An arginine near the end of the target chain marks this site, on a universal stress protein from Streptococcus. It sits on a strand that pairs edge to edge with the fourth strand of a 77-residue minibinder, while the binder's helix lies against neighbouring target helices and loops. All structures and binding effects here are computed, not measured.

Target sequence: MIQTYQCVMVAVDGSPEAELAFEKAVNVAWRNQAQLVIAHVIDNRALHTYSAFDTNVYVNLETEAKVQLEKYEERAREAGLQHVKSVLELGDPRPLLAKEIPDRENVDLILLGATGLNSFERLLIGSSSEYIMRNARVDLLIVRDPNKV

Starting design: ETKEKLLVKELVKRRDGSEGLVELYKVTDEDGKEYYRLAFFYEDNGKEYELELFYKDIEKSDKEAYDNFLKTILDPQ

The two are predicted to dock like this:
């Protein structure tokens, strides 16, 4: 088996396209004998408008996200992957997914889901996918369902 | 401003006997930055999919980019 990628990251947010990307990421990681990094970013840009009691909001979001990431890790290990790690961050998804997490975790392939294929801009993780396409320093694989509009 | 040049368009048979269409483009964006874009169109369980791979390291030749996609992503015969 020829290995080209050593560390594959997939961004998950619970959307149907992120599920397609996750399934493909497991397959690609297995084929490459690569580590899989399962990443989720809690977008806190909108949360800055909340009151001083916002700590409970963050704790609840983090708890729910950790549960989901544990389920993704279990699914990946059940599929036969030996090196699985999850990353949860709070912040702006765009620089975190395009640069910060990949640089820190030594990711050499980023996988994202996509929504819809047409002449207009696509919606994925907000506008994060377009930013990531322009700003990622490593290879990027986008998984699309061309029939989803 | 973005320009794409089609380099390869062919049907590829996967290890499971299914077929898909692979297209390889060399892309020049509005800033003059070059990269490769691969598109693979295939069916799985009656549902159509498109994969798009963006190679950011242009030091790969056209052949290297295509061969790497086949070996690492597509699982060809």
């Amino acid at each position: 088996m020829i290995q080209t990628y050593q560390c594959v990251m997939v961004a998950v947010d619970g959307s149907p396209e992120a599920e397609l990307a996750f399934e493909k990421a497991v397959n690609v990681a297995w084929r490459n004998q690569a580590q899989l990094v399962i990443a989720h970013v809690i977008d806190n840009r909108a949360l800055h408008t909340y009151s001083a009691f916002d700590t409970n909001v963050y704790v609840n979001l983090e708890t729910e996200a950790k549960v989901q990431l544990e389920k993704y890790e279990e699914r990946a290990r059940e599929a036969g992957l030996q090196h699985v790690k999850s990353v949860l961050e709070l912040g702006d998804p765009r620089p975190l997914l395009a640069k910060e997490i990949p640089d820190r975790e030594n990711v050499d392939l980023i996988l994202l889901g996509a929504t819809g294929l047409n002449s207009f801009e696509r919606l994925l993780i907000g506008s994060s996918s377009e930013y990531i396409m322009r700003n990622a320093r490593v290879d990027l694989l986008i998984v699309r369902d061309p029939n989803k509009v | 401003e973005t320009k794409e040049k089609l380099l390869v368009k062919e049907l590829v048979k996967r290890r499971d006997g299914s077929e898909g269409l692979v297209e390889l483009y060399k892309v020049t964006d509005e800033d003059g930055k070059e990269y490769y874009r691969l598109a693979f169109f295939y069916e799985d369980n009656g549902k159509e999919y498109e994969l798009e791979l963006f190679y950011k390291d242009i030091e790969k030749s056209d052949k290297e980019a295509y061969d790497n996609f086949l070996k690492t992503i597509l699982d060809p015969q």

Each trial places mutations in the binder and is compared with the parent sequence, the best design so far.

Q: On the pairing strand, Leu51 rests on target Val143, Glu52 forms a salt bridge with target Arg144, and Tyr55 lies against target Asp139. Is the p.Leu51Ile+p.Glu52Lys+p.Tyr55Trp variant predicted to bind less or more avidly than the parent sequence?

A: Far less avidly, so it is dropped. No reliable bound arrangement emerges. Lysine facing arginine would turn attraction into repulsion, though the other mutations may share the blame.

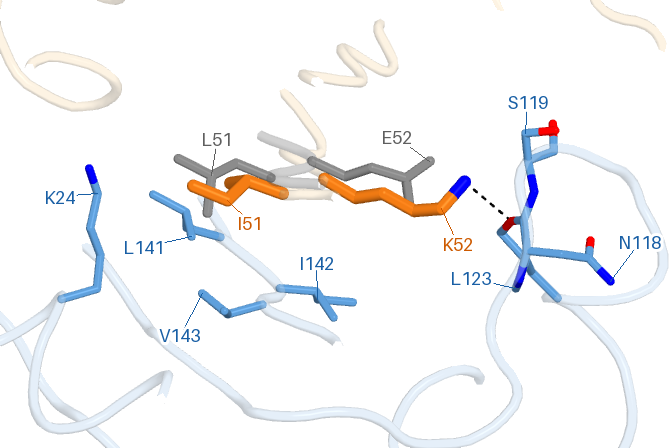
Mutations p.Glu52Lys and p.Leu51Ile near target Leu141, Ile142 and Val143, with old side chains gray, new ones orange and target residues blue. Throughout, dashed lines are the polar contacts of just the one model drawn; the text counts only contacts that most of the models share.

Q: Thr72, in the helix, touches target Thr4 and Tyr5, and its backbone hydrogen-bonds to target Asn32. Does p.Thr72Ile impair predicted binding?

A: No, it improves it greatly, and the variant becomes the parent sequence. The binder shifts: the Ile72 backbone bonds to target Lys24, and binder Asn68 reaches target Tyr5. A larger, nonpolar side chain probably sits better near target Val28 and Leu141.

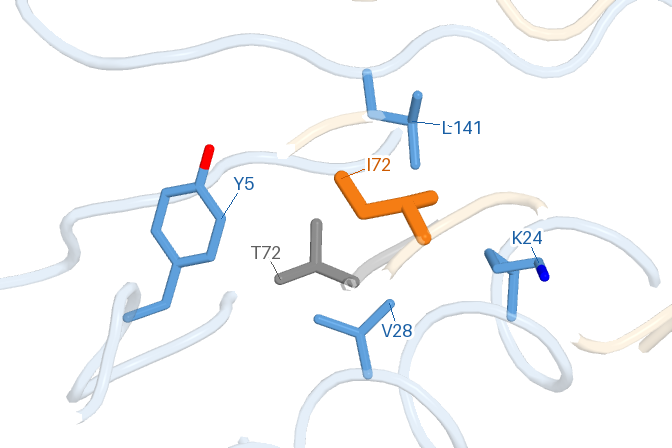
Mutation p.Thr72Ile, with the old binder overlaid on the new pose, near target Tyr5, Lys24, Val28 and Leu141.

Q: Asn68, in the helix, touches target Thr4 and hydrogen-bonds to target Tyr5. The backbone of terminal Gln77 bonds to target Lys24 and Asn27. Does p.Asn68Asp+p.Gln77Leu likely improve, impair or maintain predicted binding?

A: It likely impairs it severely, and is discarded. Asp68 only grazes target Thr4, while Leu77 leans on target Lys24 without the former hydrogen bonds. Lost anchoring at either position could be responsible.

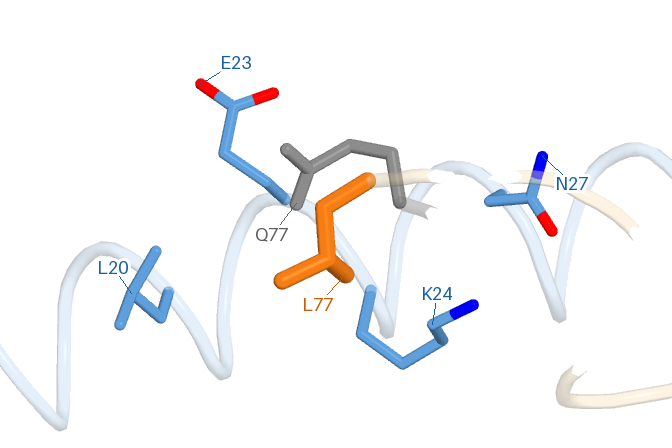
Mutation p.Gln77Leu near target Leu20, Glu23, Lys24 and Asn27.

Q: Thr28, on the second strand, has no lasting target contact. Lys56, in a loop, engages target Ala136, Val138 and Asp139, and Ile72 bonds to target Lys24 through its backbone. With p.Thr28Glu+p.Lys56Arg+p.Ile72Thr, is computed binding increased, decreased or unchanged?

A: Decreased, and the parent sequence stays. Arg56 adds hydrogen bonds to the backbone of target Met133 and Val138, but the binder shifts and Thr72 returns to target Tyr5 and Asn32. Undoing the helpful isoleucine is the likeliest cause, leaving the arginine's own effect unknown.

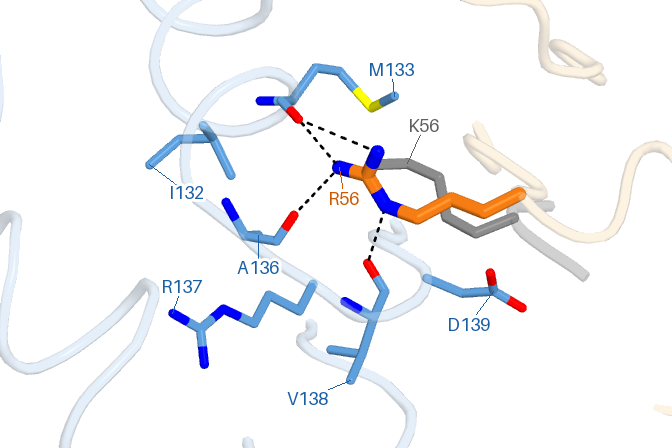
Mutation p.Lys56Arg near target Met133, Ala136, Val138 and Asp139.

Q: Tyr55 lies against target Asp139. What consequence does p.Tyr55Ile have for predicted binding?

A: Essentially none, and the parent sequence is retained. Ile55 touches the same aspartate, suggesting that neither the aromatic ring nor its hydroxyl is needed.

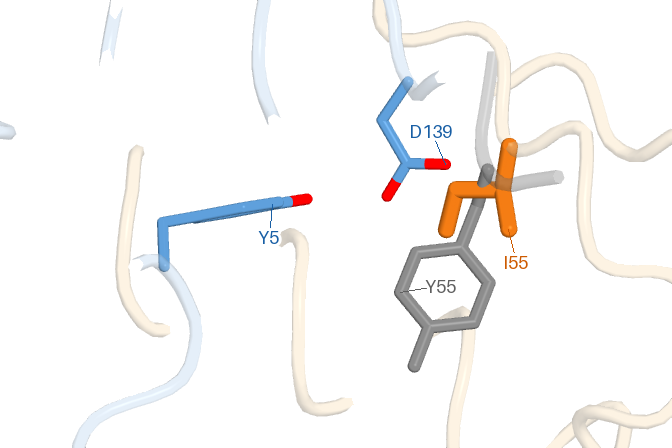
Mutation p.Tyr55Ile beside target Tyr5 and Asp139.

Q: Leu51 sits on target Val143. Which better describes the p.Leu51Lys variant as modelled: a stronger binder than the parent sequence, or a weaker one?

A: A much weaker one, and it is rejected. The model finds no dependable complex. Lysine probably brings charge onto a hydrophobic patch, and close to the like charge of target Lys24.

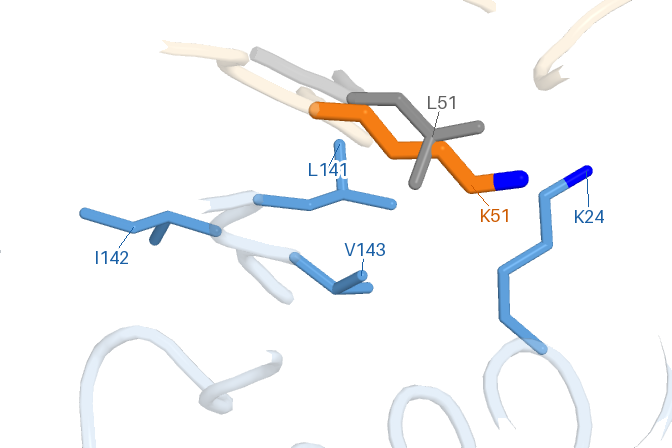
Mutation p.Leu51Lys near target Lys24, Leu141, Ile142 and Val143.

Q: On the pairing strand, Lys47 forms a salt bridge with target Asp145, and Leu53 covers target Leu141. Is the p.Lys47Glu+p.Leu53Ala variant expected to bind less or more avidly?

A: Far less avidly, so neither mutation is kept. The binder's placement becomes uncertain. Glutamate could repel the aspartate, and alanine could leave a hydrophobic gap; this trial cannot separate the two.

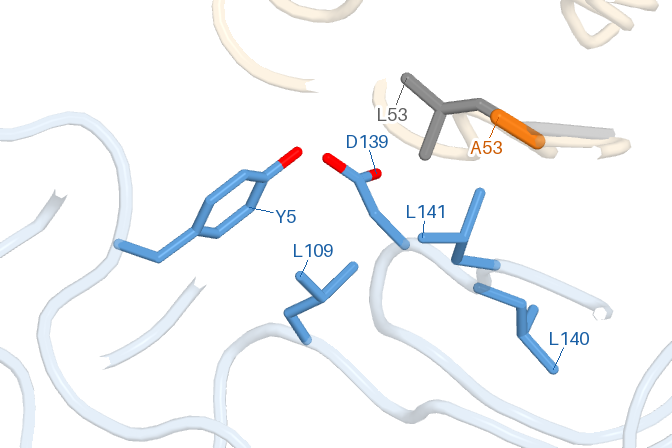
Mutation p.Leu53Ala near target Leu109, Leu140 and Leu141.

Q: Lys47 pairs with target Asp145, Lys56 bonds to the backbone of target Ala136, and Gln77 reaches target Lys24 and Asn27. Does p.Lys47Gln+p.Lys56Asn+p.Gln77Asp impair predicted binding?

A: Yes, severely, and the parent sequence stands. No trustworthy pose remains to inspect. Asparagine may be too short to replace Lys56, but the combination also makes the binder considerably more negative.

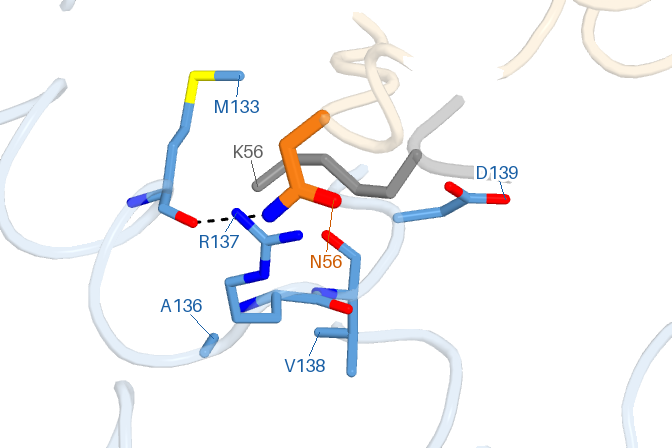
Mutation p.Lys56Asn near target Met133, Ala136, Val138 and Asp139.

Q: Along the pairing strand, Glu48 brushes target Pro146, Glu52 engages target Ile142 and Arg144, and Phe54 nestles among target Met133, Leu140 and Ile142. Does p.Glu48Tyr+p.Glu52Ala+p.Phe54Gln likely improve, impair or maintain computed binding?

A: It likely impairs it, and is set aside. The strands pair in a different register: the Tyr48 backbone bonds to target Arg144, Ala52 to target Leu140, and Gln54 to target Asp139. The lost salt bridge and aromatic ring may have held the original alignment.

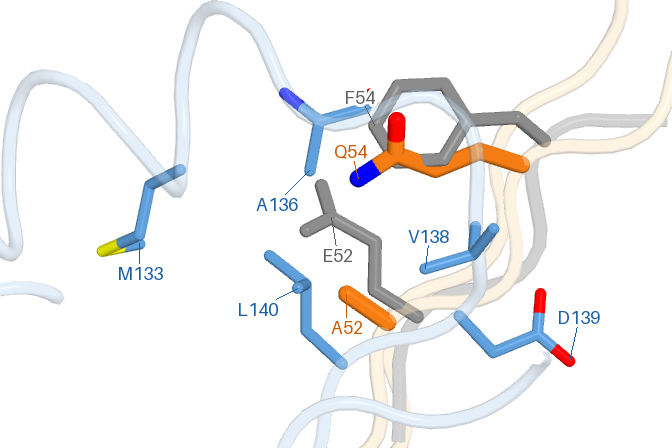
Mutations p.Phe54Gln and p.Glu52Ala, with the old binder overlaid on the new pose, near target Met133, Asp139 and Leu140.

Q: Leu24, on the binder's second strand, makes no steady target contact. Glu50 meets target Arg144 through both backbone and salt bridge, and Tyr55 touches target Asp139. With p.Leu24Met+p.Glu50Ala+p.Tyr55Ile, is predicted binding increased, decreased or unchanged?

A: Increased, and all three enter the parent sequence. Ala50 keeps the backbone pairing, binder Glu52 now lies against target Arg144, and binder Phe41 reaches target Pro146. Met24 stays off the interface, and Ile55 is neutral when tried alone. Alanine may relieve crowding around the arginine, but its contribution is not isolated.

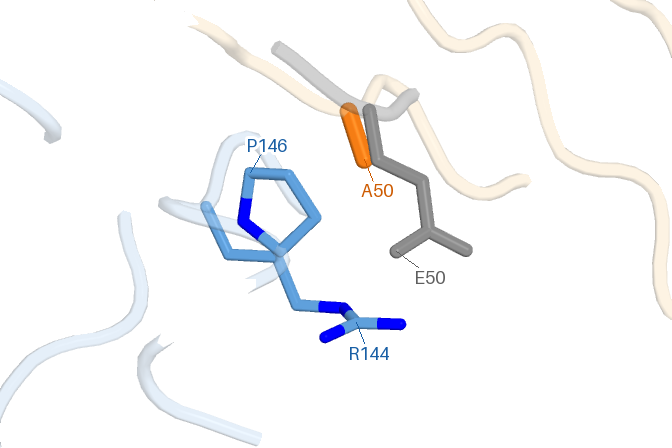
Mutation p.Glu50Ala beside target Arg144 and Pro146.

Q: Tyr49, on the pairing strand, touches target Leu20. Phe54 contacts target Met133, Leu140 and Ile142, and Asn68 bonds to target Tyr5. What consequence does p.Tyr49Met+p.Phe54Glu+p.Asn68Tyr have for modelled binding?

A: It becomes much weaker, and the mutations are dropped. Met49 adds target Arg144 and Asp145, and Tyr68 lies on target Thr4 and Tyr5, but Glu54 retains only target Leu140. A charge in this hydrophobic pocket is the leading suspect.

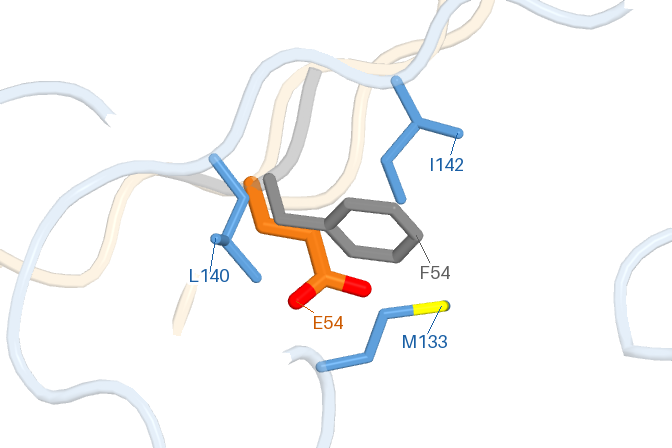
Mutation p.Phe54Glu among target Met133, Leu140 and Ile142.

Q: Gln77 now bonds through its backbone to target Lys24. Is the p.Gln77Asn variant predicted to be a stronger binder than the parent sequence, or a weaker one?

A: Neither; it scores as about equivalent and is not adopted. Asn77 keeps the same bond, as might be expected when a similar amide is swapped in and the backbone does the work.

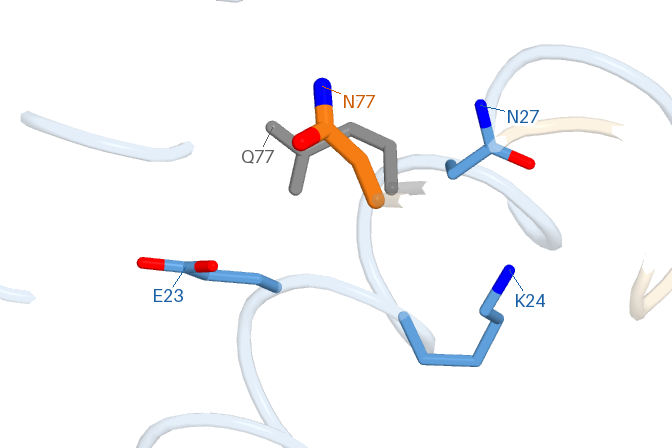
Mutation p.Gln77Asn near target Glu23, Lys24 and Asn27.

Q: Glu48 now rests on target Pro146 and hydrogen-bonds to target Asn147. Is the p.Glu48Ile variant expected to bind less or more avidly?

A: Less avidly, so glutamate stays. Ile48 touches target Leu117 instead, and binder Arg14 comes close to the like-charged target Lys24. Isoleucine cannot make the side-chain hydrogen bond, and its new hydrophobic contact apparently fails to compensate.

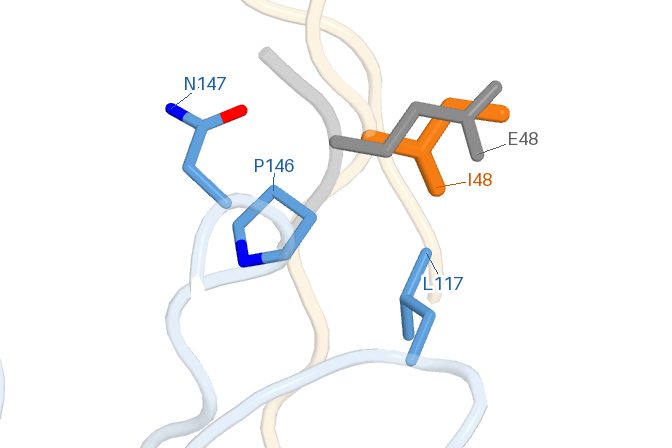
Mutation p.Glu48Ile near target Leu117, Pro146 and Asn147.

Q: Lys47 now only skims target Asp145. Does p.Lys47Tyr impair predicted binding?

A: No; it is left about intact, and the parent sequence remains. Tyr47 settles on target Pro146 and Asn147, while binder Phe41 and Glu48 lose touch with that proline. The gains and losses seem to cancel.

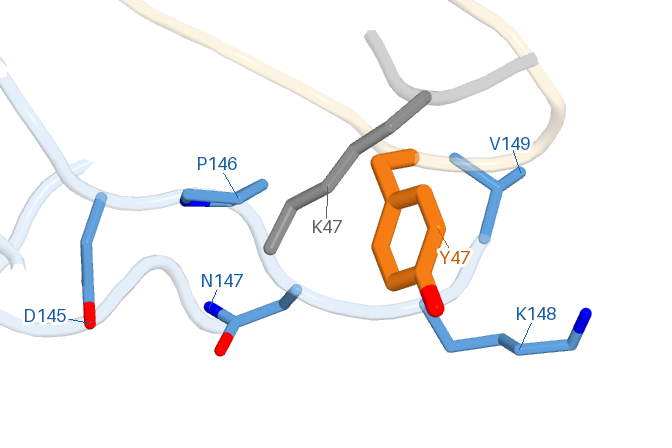
Mutation p.Lys47Tyr beside target Asp145, Pro146 and Asn147.

Q: Asn68 hydrogen-bonds to target Tyr5, and the Gln77 backbone to target Lys24. Does p.Asn68Ile+p.Gln77Asn likely improve, impair or maintain computed binding?

A: It likely improves it, and both mutations are carried forward. Ile68 lies against target Thr4 and Tyr5, and the Asn77 backbone bonds to target Asn27. Since p.Gln77Asn alone is neutral in the same parent sequence, isoleucine probably supplies the gain, with nonpolar contact outweighing the lost hydrogen bond.

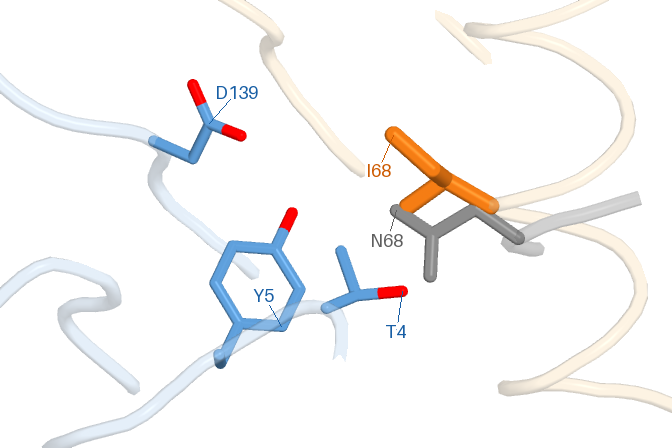
Mutation p.Asn68Ile near target Thr4, Tyr5 and Asp139.

Q: Glu48 lightly touches target Pro146, Leu53 covers target Leu141, and Phe54 sits among target Met133, Leu140 and Ile142. With p.Glu48Asp+p.Leu53Val+p.Phe54Asp, is predicted binding increased, decreased or unchanged?

A: Greatly decreased, and the variant is discarded. Asp48 and Val53 still reach the same partners, but Asp54 keeps only its backbone pairing with target Leu140, and binder Lys56 loses its bond to target Ala136. Replacing the aromatic ring with an acid is again the likeliest cause.

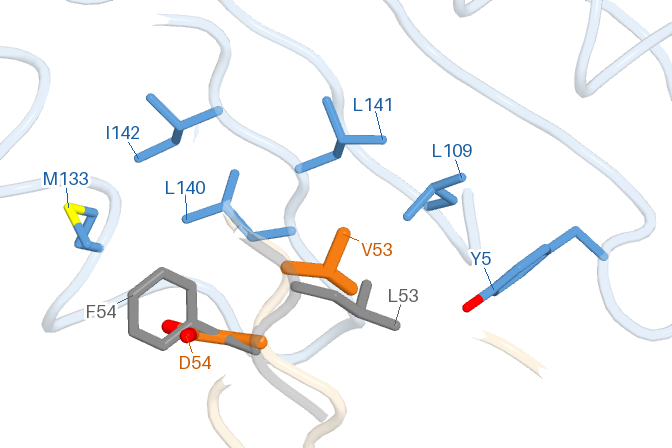
Mutations p.Phe54Asp and p.Leu53Val near target Met133, Leu140, Leu141 and Ile142.

The best design overall carries p.Leu24Met+p.Glu50Ala+p.Tyr55Ile+p.Asn68Ile+p.Thr72Ile+p.Gln77Asn. Its interface is modelled with confidence, and it is predicted to bind far better than the starting design.

Final design: ETKEKLLVKELVKRRDGSEGLVEMYKVTDEDGKEYYRLAFFYEDNGKEYALELFIKDIEKSDKEAYDIFLKIILDPN

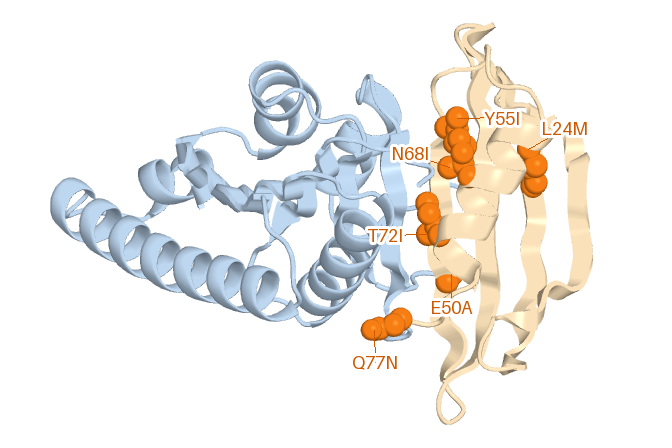
The whole final complex, with the target pale blue, the binder pale orange and side chains that differ from the start as orange spheres.

For this target, the predictions favor a binder strand paired with target Leu140, Ile142 and Arg144 through the backbones of binder positions 54, 52 and 50. They favor hydrophobic side chains along it: Leu51 on target Val143, Leu53 on target Leu141, and Phe54 among target Met133, Leu140 and Ile142. Binder Glu52 supplies the acid for target Arg144, allowing a small residue at 50, and the long Lys56 reaches the target backbone at Met133 and Ala136. On the binder's helix, isoleucine is favored at 68, against target Thr4 and Tyr5, and at 72, against target Leu141.

Binder positions 47, 55 and 77 tolerate some substitution. The predictions disfavor lysine at 51, isoleucine at 48 and threonine at 72. On evidence from combined mutations only, they also argue against polar or acidic residues at 54, losing the acid at 52, and shortening the side chain at 53 or 56.